# Reshaping a minibinder for a Segniliparus DUF3817 protein

The target, a DUF3817 domain-containing protein from Segniliparus: MTEPPPSRRFTPAQILAALRRFQVMAWATGVWLLVLTAEVAYHYLVIPHFGGVRPSWAKYIGVAHGWFYFIYLITALDLSLKARFQPKRTLVTLIAGTVPFLSFIIERKRTREVRSSIAGAHAETAL

The starting design, an 82-residue minibinder: EEEEEEEEEEEKRIKAYKKIIKSIISTLIAMRKINKKLIKKLEKRKGENKKEVDEEIDAIKLFNAGNKGAIIPLIKILKELN

Predicted complex (target, then binder):
């Protein structure tokens, strides 16, 4: 009988599940940020020059982005803890959700890092 | 000795995550307080544009609900790191 060690390690399946959740939210947040950017452009560039009325539902675009970003933030932290990312990389990931297009780039980069980490572990075991 | 160094490095990493999470939680709480004050100000100004003011208040309340929904799992994650 042995004392169970405090486990800070996660199985590859748990890490990949966290990655999948992060990927979904990175894309949802990123797409909605582009929608928000387009609404801001409509409000500031189109309406002053060509007329028009800001729809009453436009205020909810920002609310929706906020909800997606909060979920994205949770998934990014979950992945970072499971994959053992350095905190500086985690900060970059969190900030990327607030910058147009950057969340897609960072999602791709984090996906590659996770897959490399798992592939390295499998290669060590398979020897 | 290698195990001790790895545990020290992990502990430094965990301390940094705690700091980040605590900062995020503090920011979310402050945002909720600001939005609650804004709602009270809008409640006082419900005159002619009652429907538009009510819609603005509803949007702010929805944002605060999402904000609270984020705080709860952040606190849970913080506790898991202890």
């Amino acid at each position: 009988m042995t004392e169970p060690p405090p486990s800070r390690r996660f199985t590859p399946a748990q890490i990949l599940a966290a990655l999948r959740r992060f990927q979904v939210m990175a894309w949802a947040t990123g797409v909605w940020l582009l929608v928000l950017t387009a609404e801001v452009a409509y409000h500031y560039l189109v309406i002053p020059h060509f007329g028009g009325v800001r729809p009453s539902w436009a205020k909810y675009i920002g609310v929706a982005h906020g909800w997606f970003y909060f979920i994205y933030l949770i998934t990014a932290l979950d992945l970072s803890l499971k994959a053992r990312f350095q905190p500086k990389r985690t900060l970059v990931t969190l900030i990327a959700g607030t910058v147009p297009f950057l969340s897609f780039i960072i999602e791709r980069k984090r996906t590659r890092e996770v897959r490399s980490s798992i592939a390295g572990a499998h290669a060590e075991t398979a020897l | 000795e290698e195990e001790e160094e790895e545990e020290e490095e992990e502990e430094k990493r965990i301390k940094a995550y705690k700091k980040i999470i605590k900062s995020i939680i503090s920011t979310l709480i402050a945002m909720r307080k600001i939005n609650k004050k804004l709602i009270k100000k809008l409640e006082k100004r419900k005159g002619e544009n009652k429907k538009e003011v009510d819609e603005e208040i509803d949007a702010i309340k929805l944002f605060n609900a999402g904000n609270k929904g984020a705080i709860i799992p952040l606190i849970k994650i913080l506790k898991e790191l202890n």

The site on the target is mostly helical and hydrophobic, running from Tyr60, Val63, Trp67 and Phe70 through Leu73, Ile74, Leu77 and Leu81 to Pro87 and Leu91. Charged Lys59 and Arg84 lie toward opposite ends. The binder meets this surface with two helices.

Every structure and outcome here is a computed prediction, with no measured affinity behind it. Each round applies one or more swaps to the parent sequence, the best design so far, and is judged against it.

## Round 1: p.Glu10Asp/p.Glu56Val

Binder Glu10, in helix 1, forms a salt bridge with target Arg84. Binder Glu56, in helix 2, only grazes target Lys59. Predicted affinity is far lower, and the variant cannot be placed reliably on the target. Shortening one acid and removing another may weaken the attraction to those basic residues, but the effects cannot be separated here.

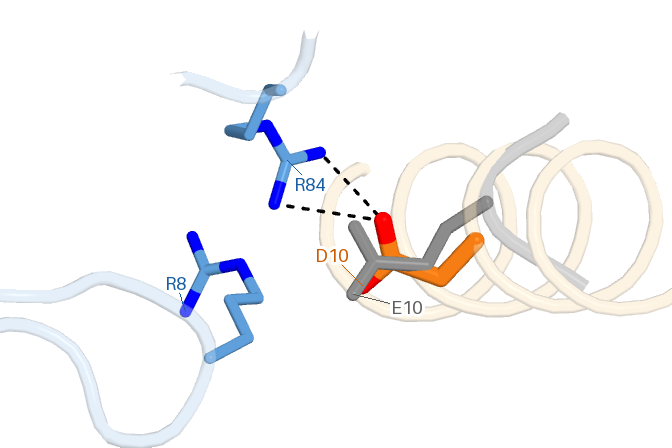
The p.Glu10Asp swap near target Arg8 and Arg84, with the old side chain gray, the new one orange and target residues blue. The close-ups each come from a single predicted structure, whose polar contacts are dashed; some don't hold up in repeat predictions, and the text doesn't count them.

## Round 2: p.Glu10Asp/p.Leu62Phe/p.Pro73Gly

The same swap at the Arg84 salt bridge joins two in helix 2. Binder Leu62 rests against target Tyr60 while its backbone hydrogen-bonds to Trp67, and binder Pro73 touches target Ile74. The combination is predicted to be neutral.

Asp10 keeps the salt bridge, Phe62 keeps the hydrogen bond and turns toward target Val63 and Trp67, and Gly73 hardly reaches Ile74. Since Asp10 is tolerated here, Val56 becomes the likelier cause of the previous result.

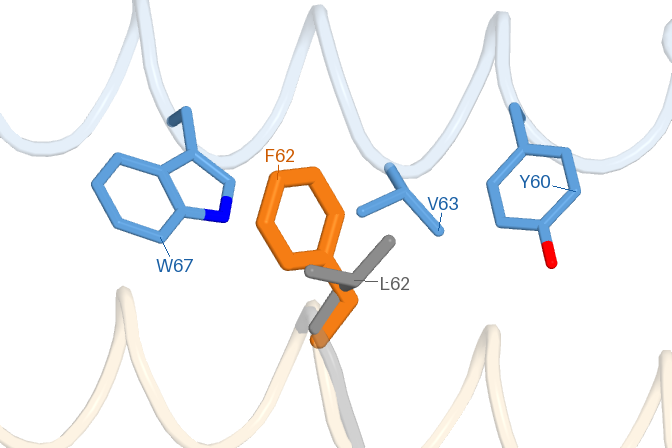
The p.Leu62Phe swap with target Tyr60, Val63 and Trp67.

## Round 3: p.Ala16Gln/p.Ile20Glu/p.Gly66Trp

In helix 1, binder Ala16 touches target Pro87 and Ile20 touches target Leu91. In helix 2, Gly66 skims target Trp67 and Phe70. These swaps are expected to reduce affinity sharply, and no dependable complex emerges. A charge facing leucine could be costly, as could a bulky ring where glycine left little room, but no swap is isolated.

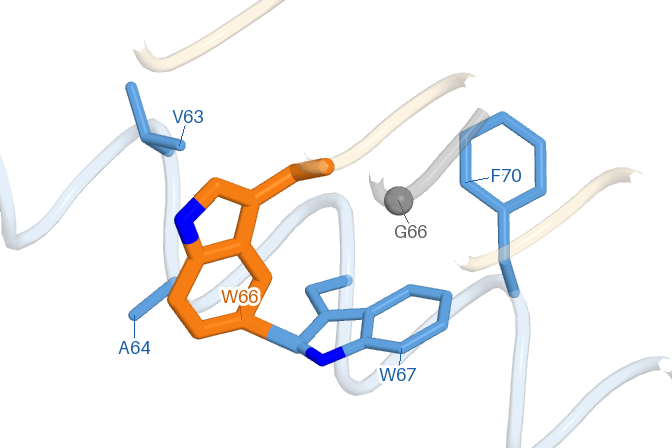
The p.Gly66Trp swap with target Val63, Ala64, Trp67 and Phe70.

## Round 4: p.Ala59Phe/p.Gly66Ala

Binder Ala59 nestles against target Lys59 and Tyr60, while Gly66 makes glancing contact with target Trp67 and Phe70. The pair is predicted to be strongly deleterious, leaving the binding arrangement uncertain. Both swaps enlarge small residues, so one or both may prevent helix 2 from approaching closely.

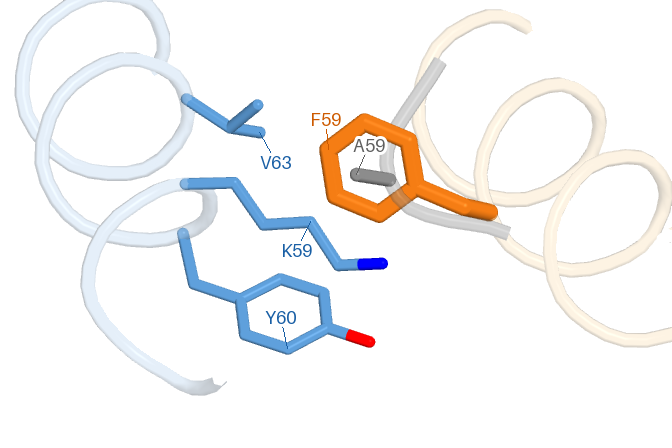
The p.Ala59Phe swap with target Lys59, Tyr60 and Val63.

## Round 5: p.Glu7His/p.Ile77Met

Binder Glu7, in helix 1, has no lasting target contact, and Ile77, in helix 2, just brushes target Leu81. Predicted affinity is higher, and this variant becomes the parent sequence.

His7 also stays clear of the target, whereas Met77 lies against target Ile74, Leu77 and Asp78. Its flexible, unbranched chain plausibly reaches surface that isoleucine misses, although a contribution from His7 cannot be excluded.

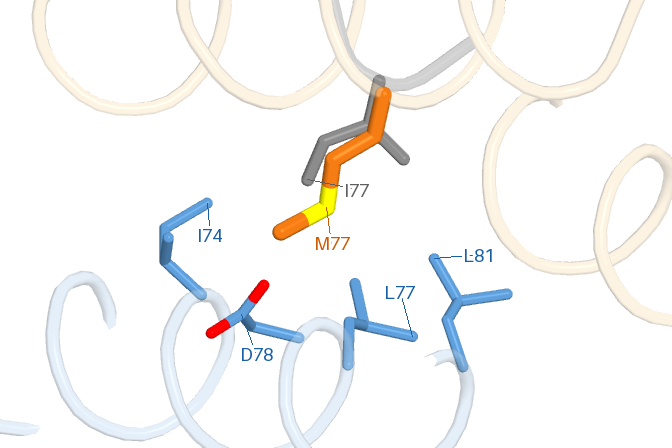
The p.Ile77Met swap with target Ile74, Leu77, Asp78 and Leu81.

## Round 6: p.Tyr17Arg/p.Glu55Lys

Binder Tyr17, in helix 1, sits among target Ser80, Leu81, Pro87 and Thr90 and hydrogen-bonds to the backbone of Ser80 and Phe85. Binder Glu55, in helix 2, forms a salt bridge with target Lys59 and a backbone hydrogen bond to Tyr60. Predicted affinity is much lower, with no trustworthy model of the complex. Both swaps add positive charge near basic target residues, and one also removes a well-seated ring, so either could be responsible.

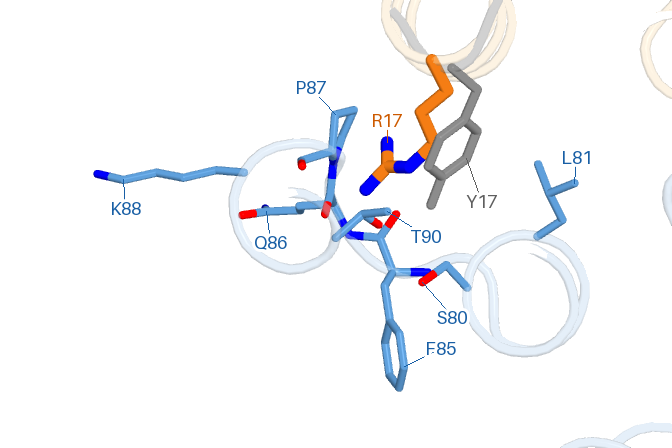
The p.Tyr17Arg swap, overlaid on the parent's pose, with target residues including Ser80, Leu81, Phe85, Pro87 and Thr90.

## Round 7: p.Phe63Met/p.Ala65Tyr

Midway along helix 2, binder Phe63 spans target Val63 and Phe70, and Ala65 has only a faint contact with target Trp67. Predicted affinity is essentially unchanged. Met63 keeps Val63 but loses Phe70, while Tyr65 and binder Leu62 now lean on Trp67. The gains and the loss may cancel.

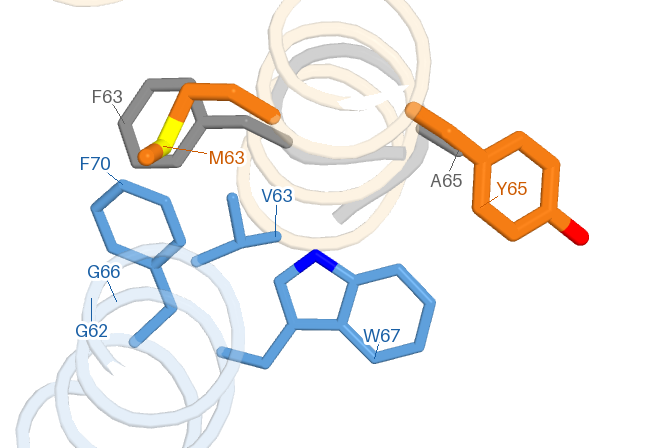
The p.Phe63Met/p.Ala65Tyr swaps with target Val63, Trp67 and Phe70.

## Round 8: p.Ile24Ser/p.Ala70Leu

Binder Ile24, in helix 1, contacts target Leu73, and binder Ala70, in helix 2, contacts target Phe70. Together the swaps are predicted to be deleterious.

Both new residues keep those partners, but the surroundings shift. Binder Leu62 and Phe63 gain side-chain contacts, Ile21 loses target Leu77, and the backbone hydrogen bonds from Glu55 and Leu62 disappear. Leucine may wedge the helix away, or serine may cover the hydrophobic surface poorly.

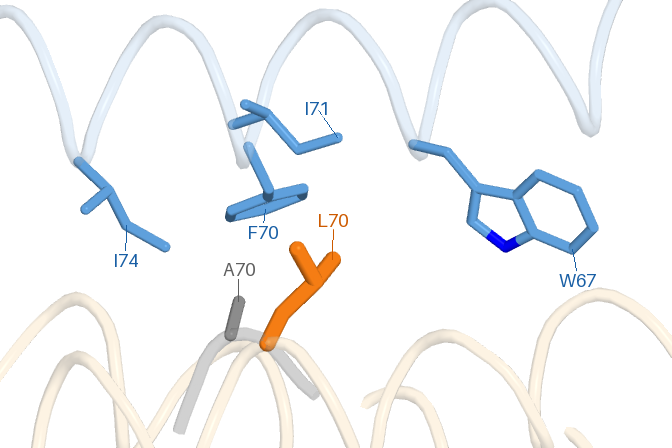
The p.Ala70Leu swap with target Trp67, Phe70, Ile71 and Ile74.

## Round 9: p.Asp58Ser

Binder Asp58, in helix 2, lies at the fringe of target Tyr60. The swap is predicted to be neutral. Ser58 is equally marginal, suggesting that the charge here matters little. A distant backbone hydrogen bond from binder Leu81 to target Arg8 vanishes without apparent cost.

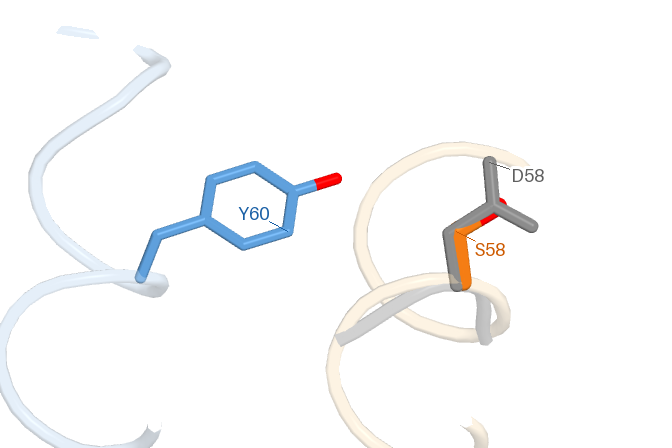
The p.Asp58Ser swap beside target Tyr60.

## Round 10: p.Phe63Tyr

This swap adds a hydroxyl to the binder ring that bridges target Val63 and Phe70. It is expected to leave affinity about the same. Tyr63 retains both partners, so the hydroxyl seems tolerated without adding anything useful. Elsewhere, binder Tyr17 loses target Pro87, and Glu55 loses its hydrogen bond to target Tyr60.

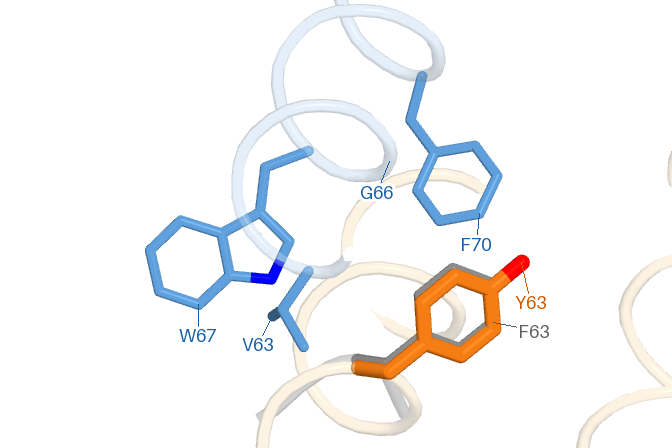
The p.Phe63Tyr swap with target Val63, Gly66, Trp67 and Phe70.

## Round 11: p.Ala59Tyr/p.Ala70Met

Binder Ala59 faces target Lys59 and Tyr60, and binder Ala70 faces target Phe70. Replacing them is expected to reduce affinity greatly.

Tyr59 trades Tyr60 for target Val63, and Met70 extends to target Leu73. Meanwhile binder Ile21 loses target Leu77, and binder Leu74 loses Leu73. Together with rounds 4 and 8, this suggests that bulk at these alanines disturbs the wider fit, though neither is tested alone.

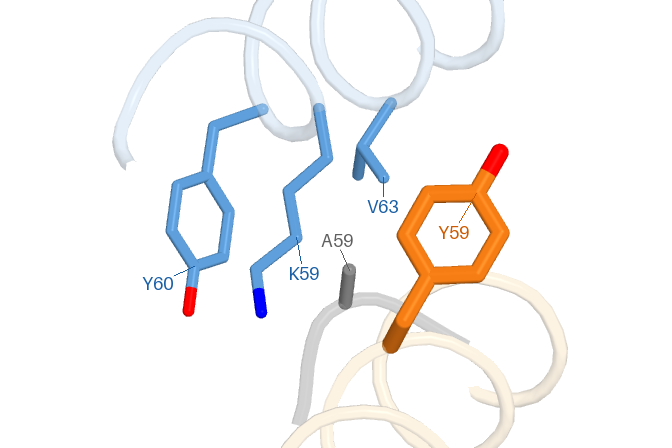
The p.Ala59Tyr swap with target Lys59, Tyr60 and Val63.

## Round 12: p.Leu62Ile/p.Ala70Ser

Binder Leu62 touches target Tyr60 and hydrogen-bonds through its backbone to Trp67, while Ala70 abuts target Phe70. Predicted affinity holds steady. Ile62 keeps its predecessor's interactions and adds side-chain contact with target Val63 and Trp67. Ser70 still meets Phe70, which suggests that small size matters more than polarity there.

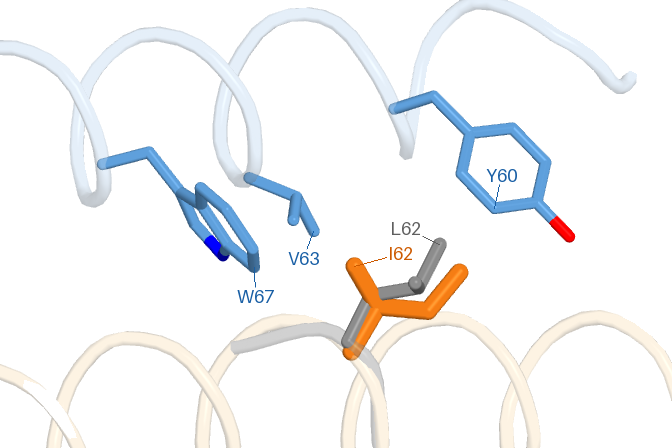
The p.Leu62Ile swap with target Tyr60, Val63 and Trp67.

## Round 13: p.Pro73Tyr/p.Met77Trp

Binder Pro73 and Met77 both contact target Ile74, and Met77 also covers target Leu77 and Asp78. With aromatic rings at both positions, predicted affinity is lower.

Trp77 keeps the same partners and Tyr73 adds target Phe70. However, binder Ile21 and Leu28 lose target Leu77 and Phe70 respectively, and Glu55 loses its backbone hydrogen bond. The extra bulk on helix 2 may pry helix 1 out of position.

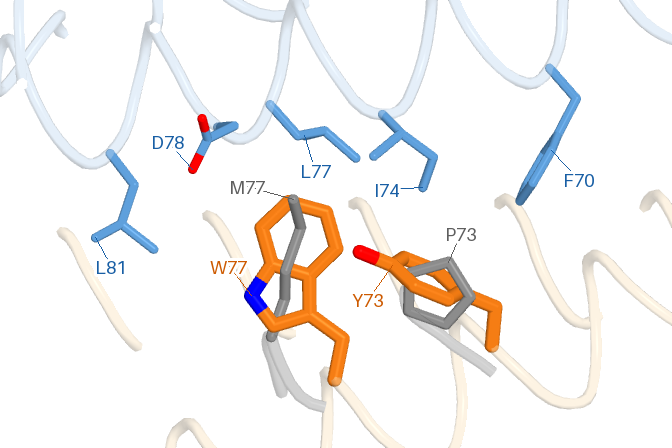
The p.Pro73Tyr/p.Met77Trp swaps with target Phe70, Ile74, Leu77, Asp78 and Leu81.

## Round 14: p.Tyr17His

Binder Tyr17 occupies the niche formed by target Ser80, Leu81, Pro87 and Thr90, with hydrogen bonds to the target backbone. This swap is predicted to be beneficial and joins the parent sequence.

His17 gives up Ser80 and those backbone bonds, but stays against Leu81, Pro87 and Thr90 and hydrogen-bonds to Thr90. A smaller polar ring may fit more comfortably. Several contacts elsewhere are lost, so the contacts alone do not explain the gain.

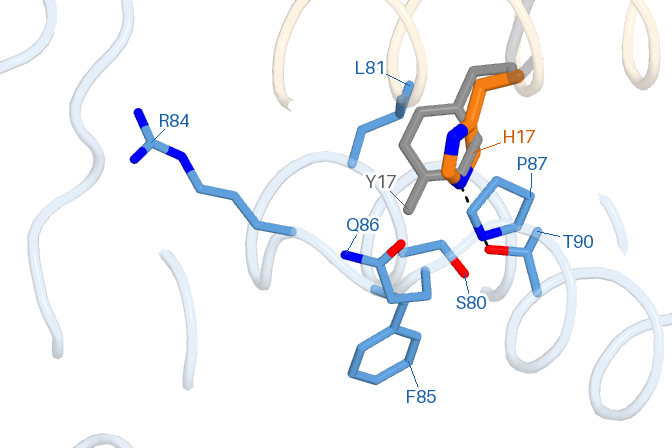
The p.Tyr17His swap with target residues including Ser80, Leu81, Phe85, Pro87 and Thr90.

## Round 15: p.Ala16Gly

Next to His17, the methyl group of binder Ala16 rests on target Pro87. Removing it is predicted to be neutral. Gly16 scarcely reaches the proline, so this contact probably contributes little.

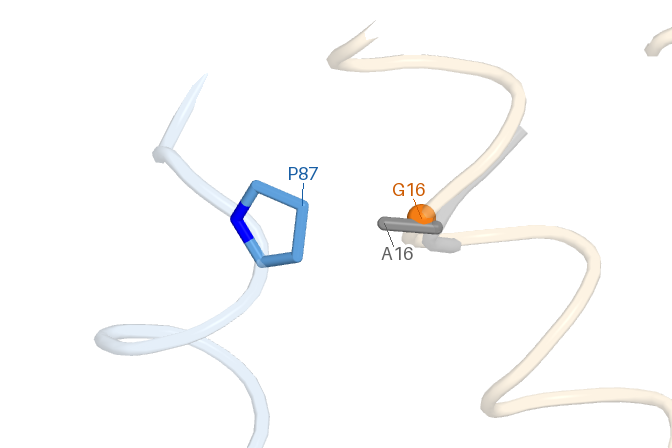
The p.Ala16Gly swap beside target Pro87.

## Round 16: p.Leu28Phe/p.Asp58Phe/p.Pro73Ala

Binder Leu28, in helix 1, touches target Phe70. In helix 2, Asp58 grazes target Tyr60 and Pro73 meets target Ile74. The three swaps are expected to enhance affinity, and all enter the parent sequence.

Phe28 covers both Phe70 and target Leu73, Phe58 settles against Tyr60, and Ala73 keeps Ile74. Binder Leu62 moves from Tyr60 to target Val63, and binder Leu74 regains Leu73. Broader aromatic contact could help, as could replacing proline with helix-friendly alanine, but the credit belongs to the set.

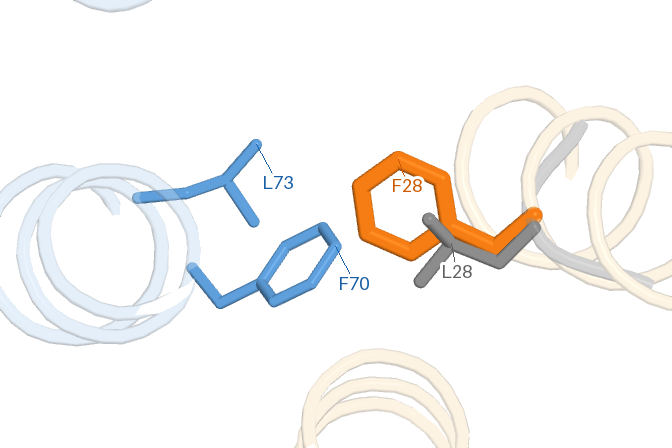
The p.Leu28Phe swap with target Phe70 and Leu73.

## Round 17: p.Asn67Leu

Binder Asn67, in helix 2, is a polar residue lying against target Phe70. With leucine there, predicted affinity is about the same. Leu67 keeps that contact, while binder Phe63 loses target Val63 and Met77 shifts from target Ile74 to Leu81. These rearrangements may offset any benefit of a more hydrophobic side chain.

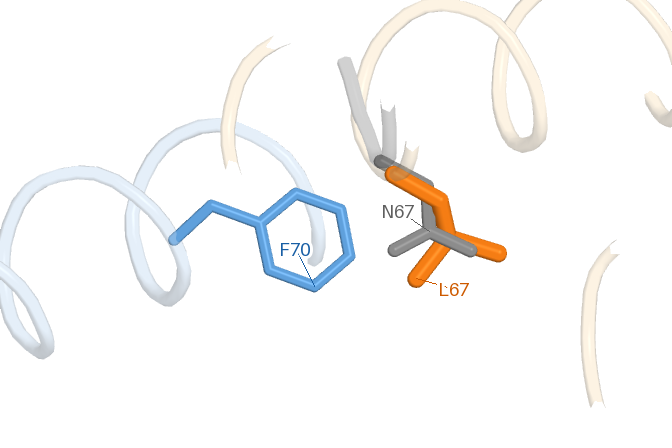
The p.Asn67Leu swap beside target Phe70.

## Round 18: p.Glu56Asp/p.Phe63Tyr

Binder Glu56 now lies along target Lys59, and Phe63 spans target Val63 and Phe70. The pair is predicted to be neutral. Asp56 forms a salt bridge with Lys59, while Tyr63 keeps only Phe70. Tyr63 was also neutral alone, so the new, probably exposed ion pair seems to add little.

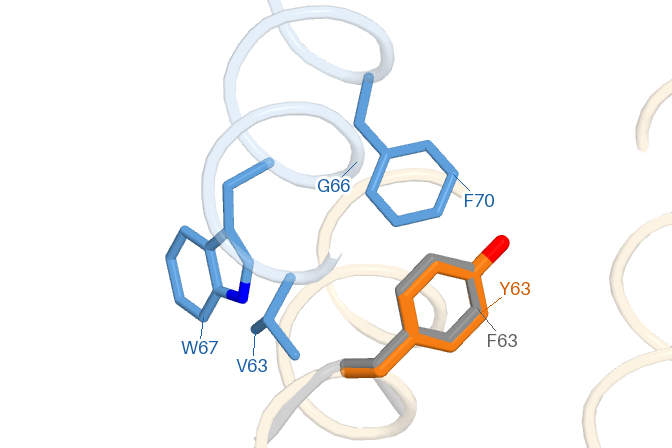
The p.Phe63Tyr swap with target Val63, Gly66, Trp67 and Phe70.

## Round 19: p.Lys50Pro

Binder Lys50, early in helix 2, has no persistent contact with the target. Predicted affinity shows no real change. Pro50 also stays off the interface, and binder Met77 slides from target Ile74 to Leu81. Proline is often tolerated near the start of a helix, which may be why it costs nothing evident.

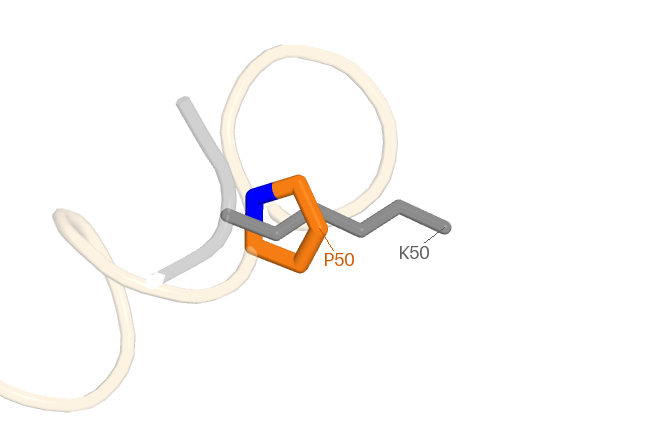
The p.Lys50Pro swap, with no target residue near enough to be drawn.

## The final design and what the target wants

The best design is the one from round 16: EEEEEEHEEEEKRIKAHKKIIKSIISTFIAMRKINKKLIKKLEKRKGENKKEVDEEIFAIKLFNAGNKGAIIALIKMLKELN

It carries p.Glu7His/p.Tyr17His/p.Leu28Phe/p.Asp58Phe/p.Pro73Ala/p.Ile77Met. Its predicted affinity is far higher than that of the starting design, and its interface is modelled with confidence.

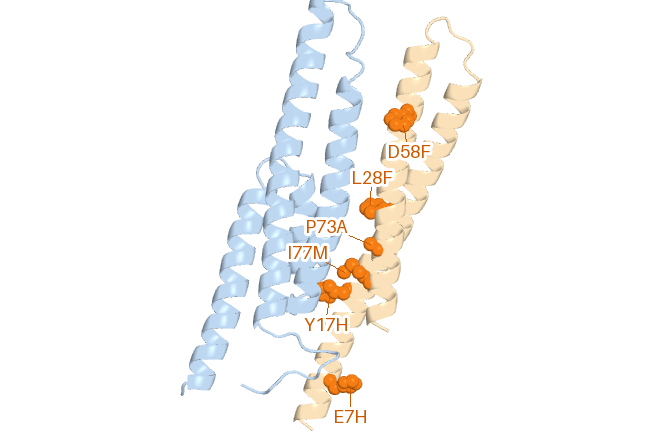
The final complex, with the target pale blue, the binder pale orange and side chains that differ from the start as orange spheres.

The predictions favor a broad hydrophobic face. On helix 1, binder Ile20, Ile21, Ile24 and Phe28 cover the target from Leu91 to Phe70. On helix 2, Phe58 meets target Tyr60, Leu62 and Phe63 meet Val63, and Leu74 and flexible Met77 meet Ile74 and its neighbors. Binder positions 62 and 63 accept several hydrophobic or aromatic side chains.

The favored polar features are histidine at binder position 17, hydrogen-bonded to target Thr90, and an acid at position 10 facing Arg84. Acids at binder positions 55 and 56, near target Lys59, also seem worth keeping.

The models further favor small residues at binder positions 59, 66, 70 and 73. They argue against bulk there, against polar replacements for Ile20 or Ile24, and against positive charge at 17 or 55, although these cautions all come from combined swaps. Larger side chains appear useful where they reach uncovered surface without displacing either helix.